Nanobody variants against a DUF4440 domain-containing protein

The target is a DUF4440 domain-containing protein from Sphingobacteriaceae, possibly a single domain of it, and the binder is a nanobody (VHH).

Target sequence: MEREILKLEEQIVAAILSSDVAVLDHVLHDQLVFVNHLGMTLSKKQDLAPHITGDLKITGLVASDLQLRVFGDTCVVLVTKDIRGSYLNQPFDSKLKFTRIWKSFDGNWKVIAASSVPVG

Starting nanobody: EVQLVESGGGLVQPGRSLTLSCAASGFTIRGHAMGWYRQAPGKQRELVAAILEDTTYYADSVKGRFTISRDNAKNSIYLQMNSLRPEDTALYYCAIFGAVFGYFFLRKGPGYWGQGTQVTVSS

The two are predicted to dock like this:
Amino acid sequence: MEREILKLEEQIVAAILSSDVAVLDHVLHDQLVFVNHLGMTLSKKQDLAPHITGDLKITGLVASDLQLRVFGDTCVVLVTKDIRGSYLNQPFDSKLKFTRIWKSFDGNWKVIAASSVPVG
Amino acid sequence: EVQLVESGGGLVQPGRSLTLSCAASGFTIRGHAMGWYRQAPGKQRELVAAILEDTTYYADSVKGRFTISRDNAKNSIYLQMNSLRPEDTALYYCAIFGAVFGYFFLRKGPGYWGQGTQVTVSS
Repeated sequence: MEREILKLEEQIVAAILSSDVAVLDHVLHDQLVFVNHLGMTLSKKQDLAPHITGDLKITGLVASDLQLRVFGDTCVVLVTKDIRGSYLNQPFDSKLKFTRIWKSFDGNWKVIAASSVPVG
Repeated sequence: EVQLVESGGGLVQPGRSLTLSCAASGFTIRGHAMGWYRQAPGKQRELVAAILEDTTYYADSVKGRFTISRDNAKNSIYLQMNSLRPEDTALYYCAIFGAVFGYFFLRKGPGYWGQGTQVTVSS
């Protein structure tokens, strides 16, 4: 179970770096809720849109401080990510700490909730 | 090339209102998170308001007094500032936010900011 979630988290990293929207679409639940550092709630569609349009390109994504807590069919992931890329062809970098909630649906793990905050 | 042009700043008395405008070119604002920052002399820039589709954010210091809005047809966002106070004196910047899993962020440096429009609230 933990190894499966670790694998999925690695697949998310690879998908983000390659802008593989199909993988991202698969691992995110259609009813995903994301609360950002401003307290705004975003949907899966809003979160994927910059990848779909090509406006967001991630060129570096380094994970640290990974923690997992498994509760049966649910897993809480805490991870810090150092992120580098461009948005609308303008470079950026950021360091964010994510909380992600994974839930198994008949053996298929999906992210059902997430939040992020800036660190460092 | 992405460009953001702010306008509508000025000198006003406390209690009065101003509307700031930000015209965007080089991209379509629909689907992008955008907002307003301000920087008072000697202080750090602070986020004042943000908008993504129907979702908005307001800093506690302006909540209830300021309203952010978006006009996709004019490719512009606006900040309606009511009941202005001397503490609102600042250079106001329009910004595009980068979004990664819903986190809005800005890179330091040019390209994500306009030049700013000065708002001075003075008794």

The site is a largely hydrophobic surface, with strand residues such as M40, L42 and F92, loop residues H37, L38 and L88, and a helix bearing the polar Q46 and D47. The nanobody meets it mainly through CDR3, helped by CDR1 and CDR2. Numbering runs sequentially along each chain and follows no antibody scheme.

All structures and binding outcomes here come from computation, and none has been measured. Each mutant is built on and compared with the template, meaning the best design so far.

1. Is the H32I/Y112W mutant worth pursuing for binding? Prediction: no, it binds worse. In the template, H32 in CDR1 hydrogen-bonds to target D55 and Y87 and touches L88, while Y112 in CDR3 rests against target Q90. Isoleucine cannot make those hydrogen bonds, and tryptophan needs more room than tyrosine. The mutant cannot be placed reliably on the target, however, and this pair alone does not tell us which change is responsible.

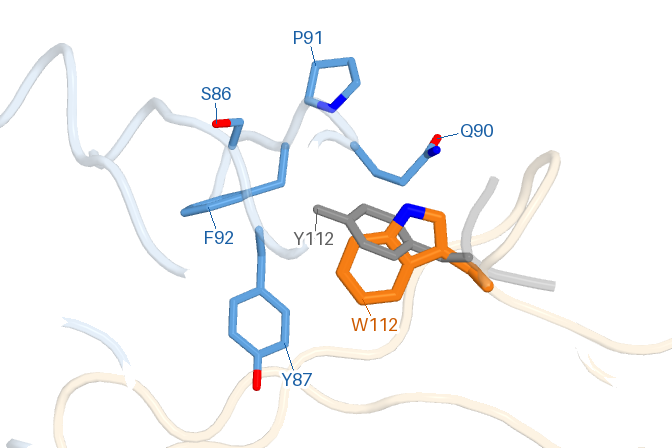
The Y112W change near target Y87, Q90 and F92, with the old side chain in gray, the new one in orange and target residues in blue. Only one of the repeated predictions is pictured each time, with dashes for its possible hydrogen bonds; the discussion ignores those that don't recur across predictions.

2. Is binding to the target worse or better with F101G? Prediction: worse. F101 in CDR3 lies against target I16, F34, D47 and F98, and its backbone hydrogen-bonds to D47. With glycine, no dependable arrangement of the complex emerges. Removing the ring gives up packing and loosens the backbone, and in this particular template there may be nothing to compensate.

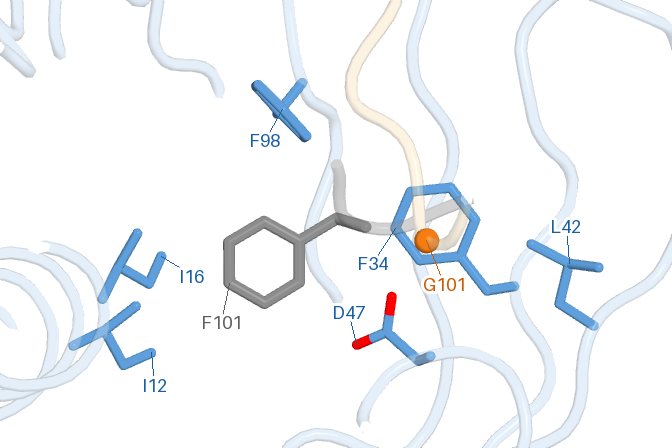
The F101G change among target I16, F34, D47 and F98.

3. What happens to binding in the P110E mutant? Prediction: it likely stays put. P110 in CDR3 only grazes target Q90. The glutamate comes near the like charge of target D93, and binder Y57 loses its contact with target L38. Both look unfavorable, yet neither registers, perhaps because position 110 is peripheral. Proline stays.

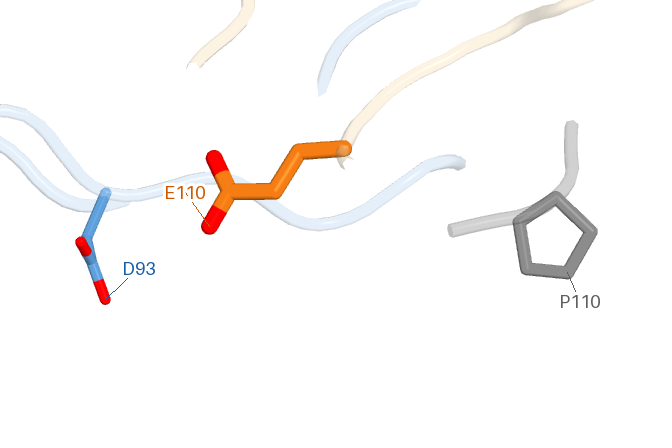
The P110E change near target D93, with the old binder laid onto the new pose.

4. Does L52D improve binding to the target? Prediction: no, it makes binding far worse. L52 in CDR2 nestles against target L42 and Q46, whereas the aspartate mutant has no trustworthy placement. Aspartate is shorter than leucine and costly to strip of water, so a plausible reading is that this patch needs a nonpolar partner.

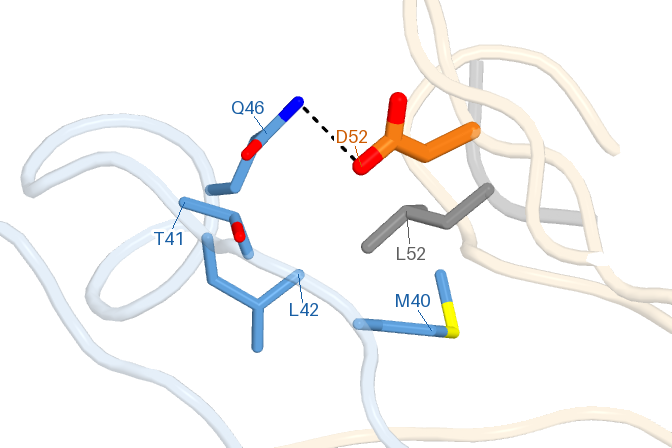
The L52D change beside target M40, L42 and Q46.

5. What is the effect of Y57W on binding? Prediction: none. Y57 in CDR2 covers target L38 and M40. Tryptophan keeps both contacts and adds a hydrogen bond to the L38 backbone, while binder T55 gains one to target Q46. Such bonds may simply replace bonds to water, which would explain the roughly even result. The template keeps its tyrosine.

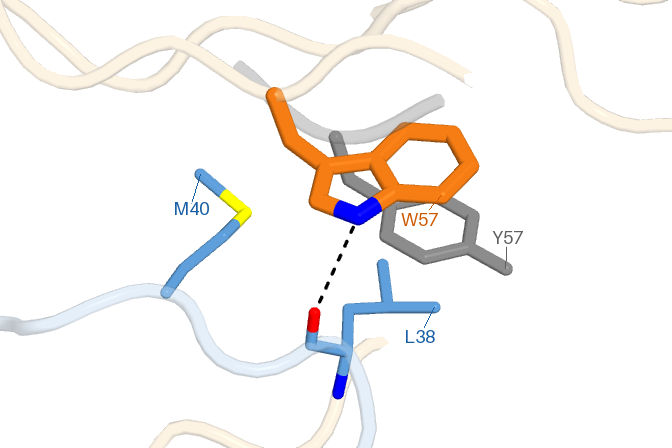
The Y57W change with target L38 and M40.

6. Is H32W/G98F worth pursuing for binding? Prediction: no, it binds far worse. Binder H32 gives up the side chain that bonds to target D55 and Y87, and G98 in CDR3, which only brushes Y87, acquires a large ring. The modelled complex is too uncertain to read. Crowding around target Y87 is possible, as is a distorted CDR3, but we cannot divide the blame between the changes.

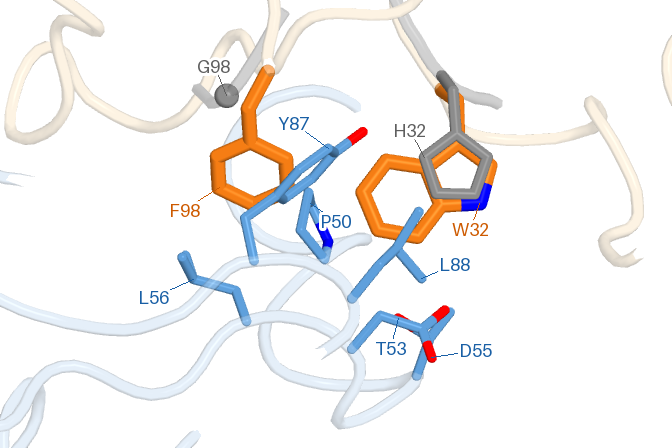
The H32W/G98F changes near target D55, L56, Y87 and L88.

7. Is binding worse or better with F101E? Prediction: better. Glutamate keeps the packing against target I16 and F98 and the backbone hydrogen bond to D47. It leaves target F34 but forms salt bridges with target K81 and R100, and elsewhere binder F104 slips off target L38. This greasy pocket thus has positive charges within reach, and pairing with them probably pays for admitting an acid. The mutant becomes the template.

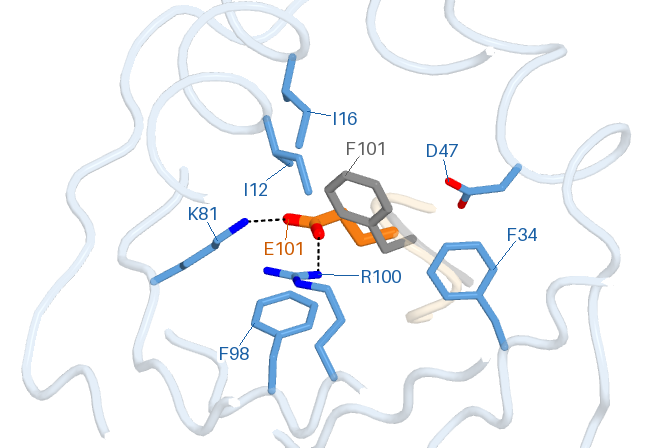
The F101E change among target I16, D47, K81, F98 and R100.

8. What happens to binding with Y112W alone? Prediction: it likely stays where it is. The tyrosine touches target Q90, and the larger tryptophan spreads to target Y87 and L88 as well, with no evident benefit, so it is not kept. Think back to mutant 1: this result points toward H32I as the harmful change there, although the templates differ at position 101.

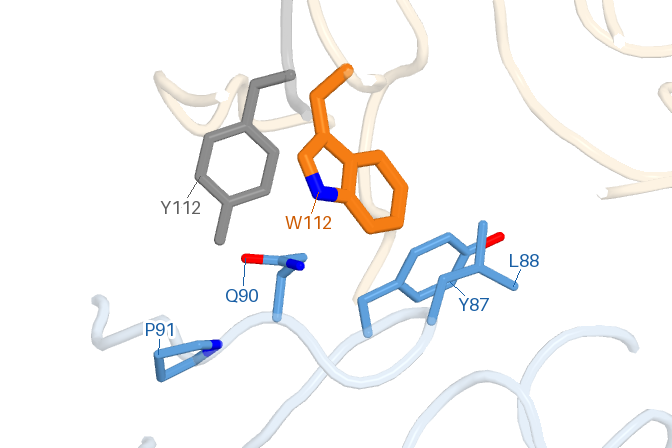
The Y112W change beside target Y87, L88 and Q90.

9. Does T56V/E101V improve binding? Prediction: no, it makes binding worse. T56 in CDR2 has only a glancing contact with target M40, while binder E101 pairs with target K81 and R100. Valine cannot form salt bridges, and its branching close to the backbone may restrict the loop. That makes E101V a suspect, but the mutant has no reliable structure on the target and neither change is tested alone.

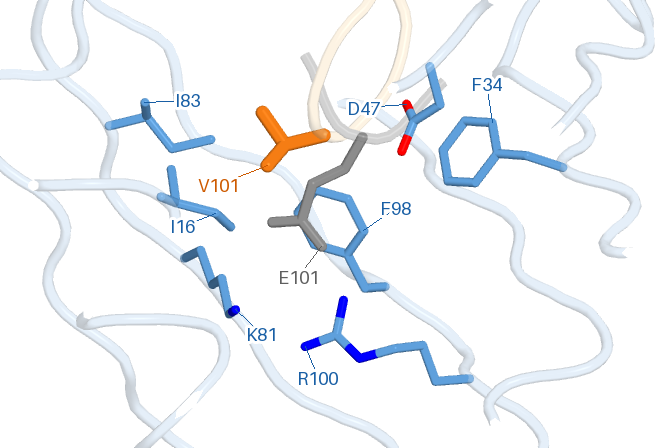
The E101V change among target I16, K81, F98 and R100.

10. Which verdict describes the effect of Y103K/F104L on binding? Prediction: decline. In the template's CDR3, Y103 lies across target H37, L96, S116 and P118. Its neighbor F104 meets target M40 and L42, with a backbone hydrogen bond to H37. Where the mutant sits is uncertain. Lysine and leucine probably cover this surface less well than the rings do, though their separate costs are unknown.

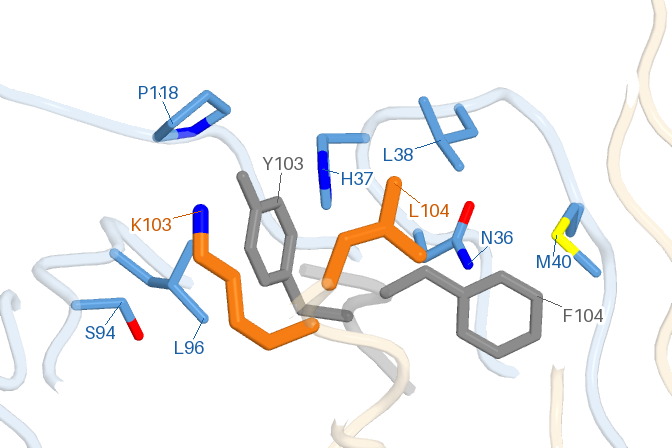
The Y103K/F104L changes near target H37, M40, L96 and P118.

11. Is the R107V mutant worth pursuing for binding? Prediction: yes, it binds far better. R107 in CDR3 leans on target F92 without forming a salt bridge. Valine settles against target Y87 and Q90 instead, and binder Y112 gains a hydrogen bond to the backbone of target L88. A compact nonpolar group seems to suit this aromatic patch better than a long, flexible, charged one. V107 joins E101 in the template.

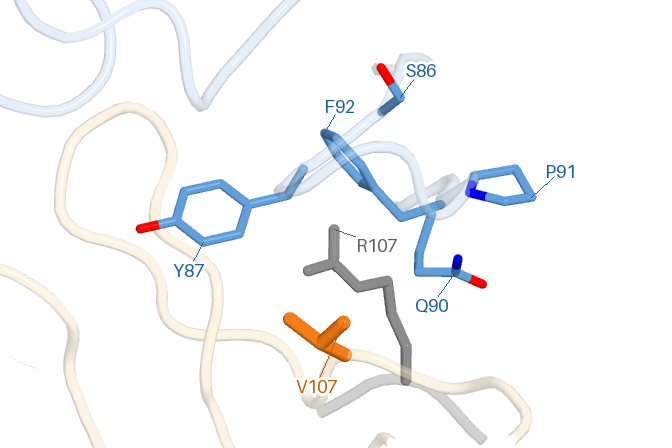
The R107V change beside target Y87, Q90 and F92.

12. Is binding worse or better with A99R? Prediction: neither, it is about the same. A99 in CDR3 scarcely reaches target P50, L56 and Y87. Arginine extends to the target helix, lying against P50 and hydrogen-bonding to the Q46 backbone. Binder E53 also meets target Q46, and binder V100 meets target I58. The cost of ordering a long side chain may cancel these gains, and the template is unchanged.

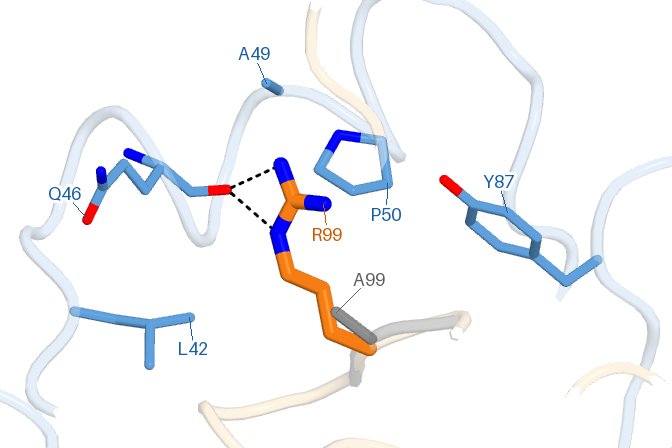
The A99R change near target Q46, A49 and P50.

13. What happens to binding in the Y103V mutant? Prediction: it likely goes down. In the current template the tyrosine spans target H37, L96 and P118. Valine holds on to L96 and picks up target S116, but loses H37 and P118. Being hydrophobic is apparently not enough here, and the reach of the ring seems to matter, which is consistent with mutant 10.

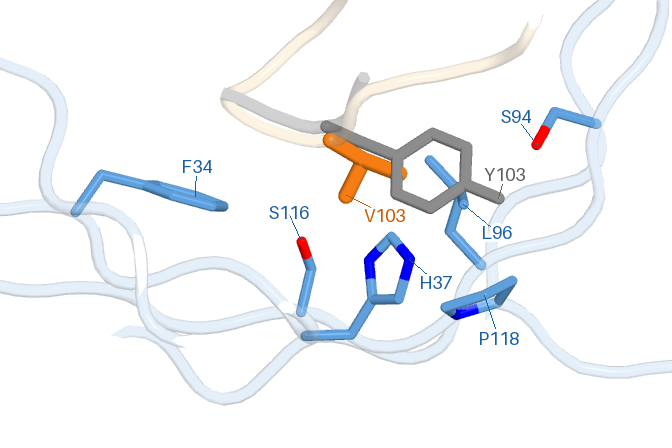
The Y103V change among target H37, L96, S116 and P118.

14. Does E101N improve binding? Prediction: no, it is roughly neutral. Asparagine touches target F34 and F98 and forgoes the salt bridges. Binder G102 and Y112 lose their hydrogen bonds to target D47 and L88, and binder L52 leaves target L42. In return, binder Y103 reaches target S94 and binder F104 reaches target H37. The salt bridges appear dispensable in this template, perhaps because the loop resettles. E101 stays.

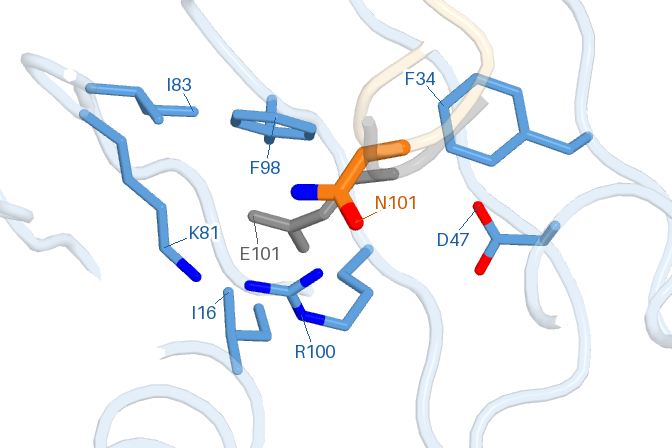
The E101N change among target F34, K81, F98 and R100.

15. What consequence does E101R have for binding? Prediction: none. Arginine still lies against target I16 and F98, but pairs with target D47 in place of K81 and R100. The surrounding contacts shift much as with asparagine, and binder F104 adds a backbone hydrogen bond to target H37. The pocket offers partners of either sign, which may be why a charge reversal changes so little. The template again stands.

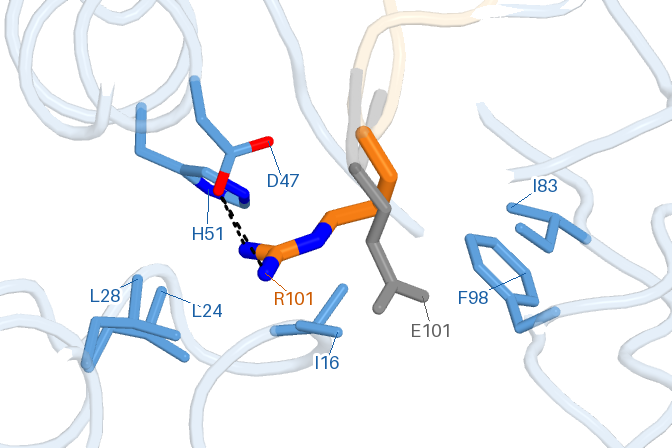
The E101R change among target I16, D47 and F98.

16. Is A99R/E101G worth pursuing for binding? Prediction: yes, it binds better. R99 again meets target P50 and the Q46 backbone, while G101 trades the glutamate's contacts for a backbone hydrogen bond to target S116. Binder Y103 gains target S94, and binder F104 moves from target L42 to H37 and L38. The bonds from binder G102 to target D47 and from binder Y112 to target L88 are lost. Since A99R alone is neutral, glycine appears to help in its company, possibly by letting the loop reseat while arginine holds the helix. Recall that glycine fares worse in mutant 2, where it replaces phenylalanine and both R99 and V107 are absent. Both changes enter the template.

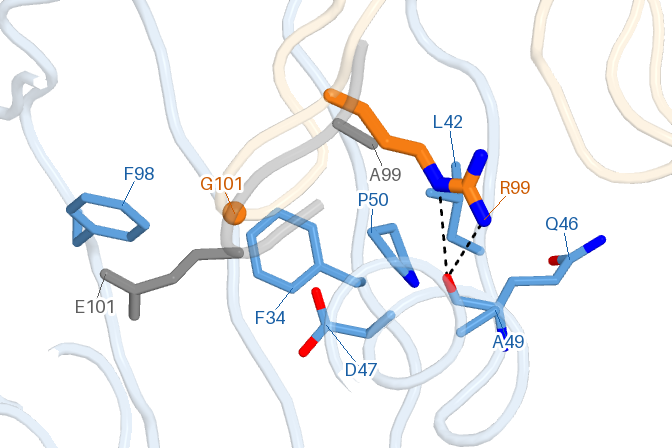
The A99R/E101G changes near target F34, Q46, D47 and P50.

17. Is binding worse or better with V100F? Prediction: neither, it is essentially unchanged. V100 in CDR3 touches target L56, I83 and F92. Phenylalanine leaves F92, keeps the others and extends to target I16, I58, L61 and F98, while binder Y103 loses target S94. The extra packing brings no computed gain, and the contacts do not clearly explain why. Valine stays.

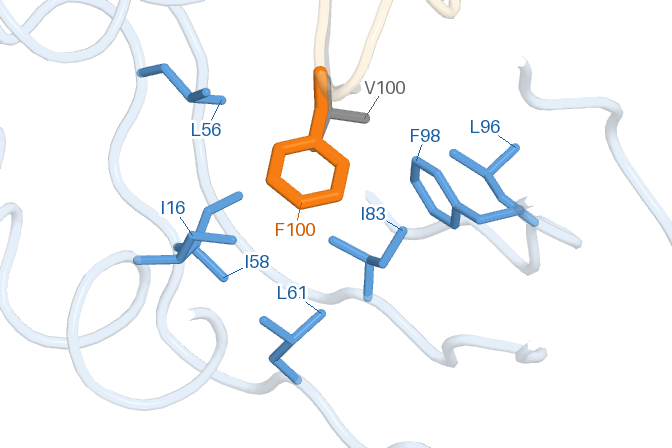
The V100F change among target I16, L56, I58, L61, I83 and F98.

The best design overall is mutant 16, which carries A99R/F101G/R107V relative to the start. It is predicted to bind far better than the starting nanobody, and its interface is modelled with confidence.

Final sequence: EVQLVESGGGLVQPGRSLTLSCAASGFTIRGHAMGWYRQAPGKQRELVAAILEDTTYYADSVKGRFTISRDNAKNSIYLQMNSLRPEDTALYYCAIFGRVGGYFFLVKGPGYWGQGTQVTVSS

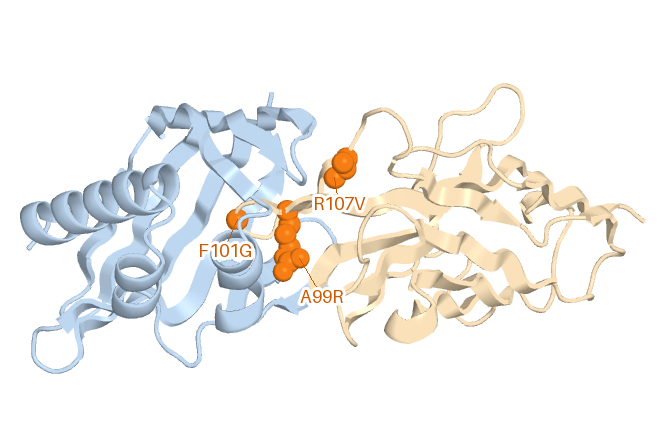
The whole final complex, with the target in pale blue, the binder in pale orange and the side chains that differ from the start as orange spheres.

So what does this target want from a binder? The predictions favor a CDR3 that covers its hydrophobic surface, with a ring at 103 spanning target H37, L96 and P118 and a compact nonpolar residue at 107 against target Y87 and Q90. In CDR2 they favor leucine at 52 beside target L42 and Q46. Binder H32 and F104 look worth keeping, although the evidence for each comes only from paired changes.

Binder position 101 depends on context. Glutamate is predicted to outdo phenylalanine, asparagine and arginine match glutamate once V107 is present, and glycine does best when accompanied by R99 and V107.

The predictions argue against aspartate at 52, a small side chain at 103, arginine at 107, and bulky rings placed together at 32 and 98. Larger side chains at 57, 100 and 112 are tolerated, but their added contacts bring no expected gain in binding.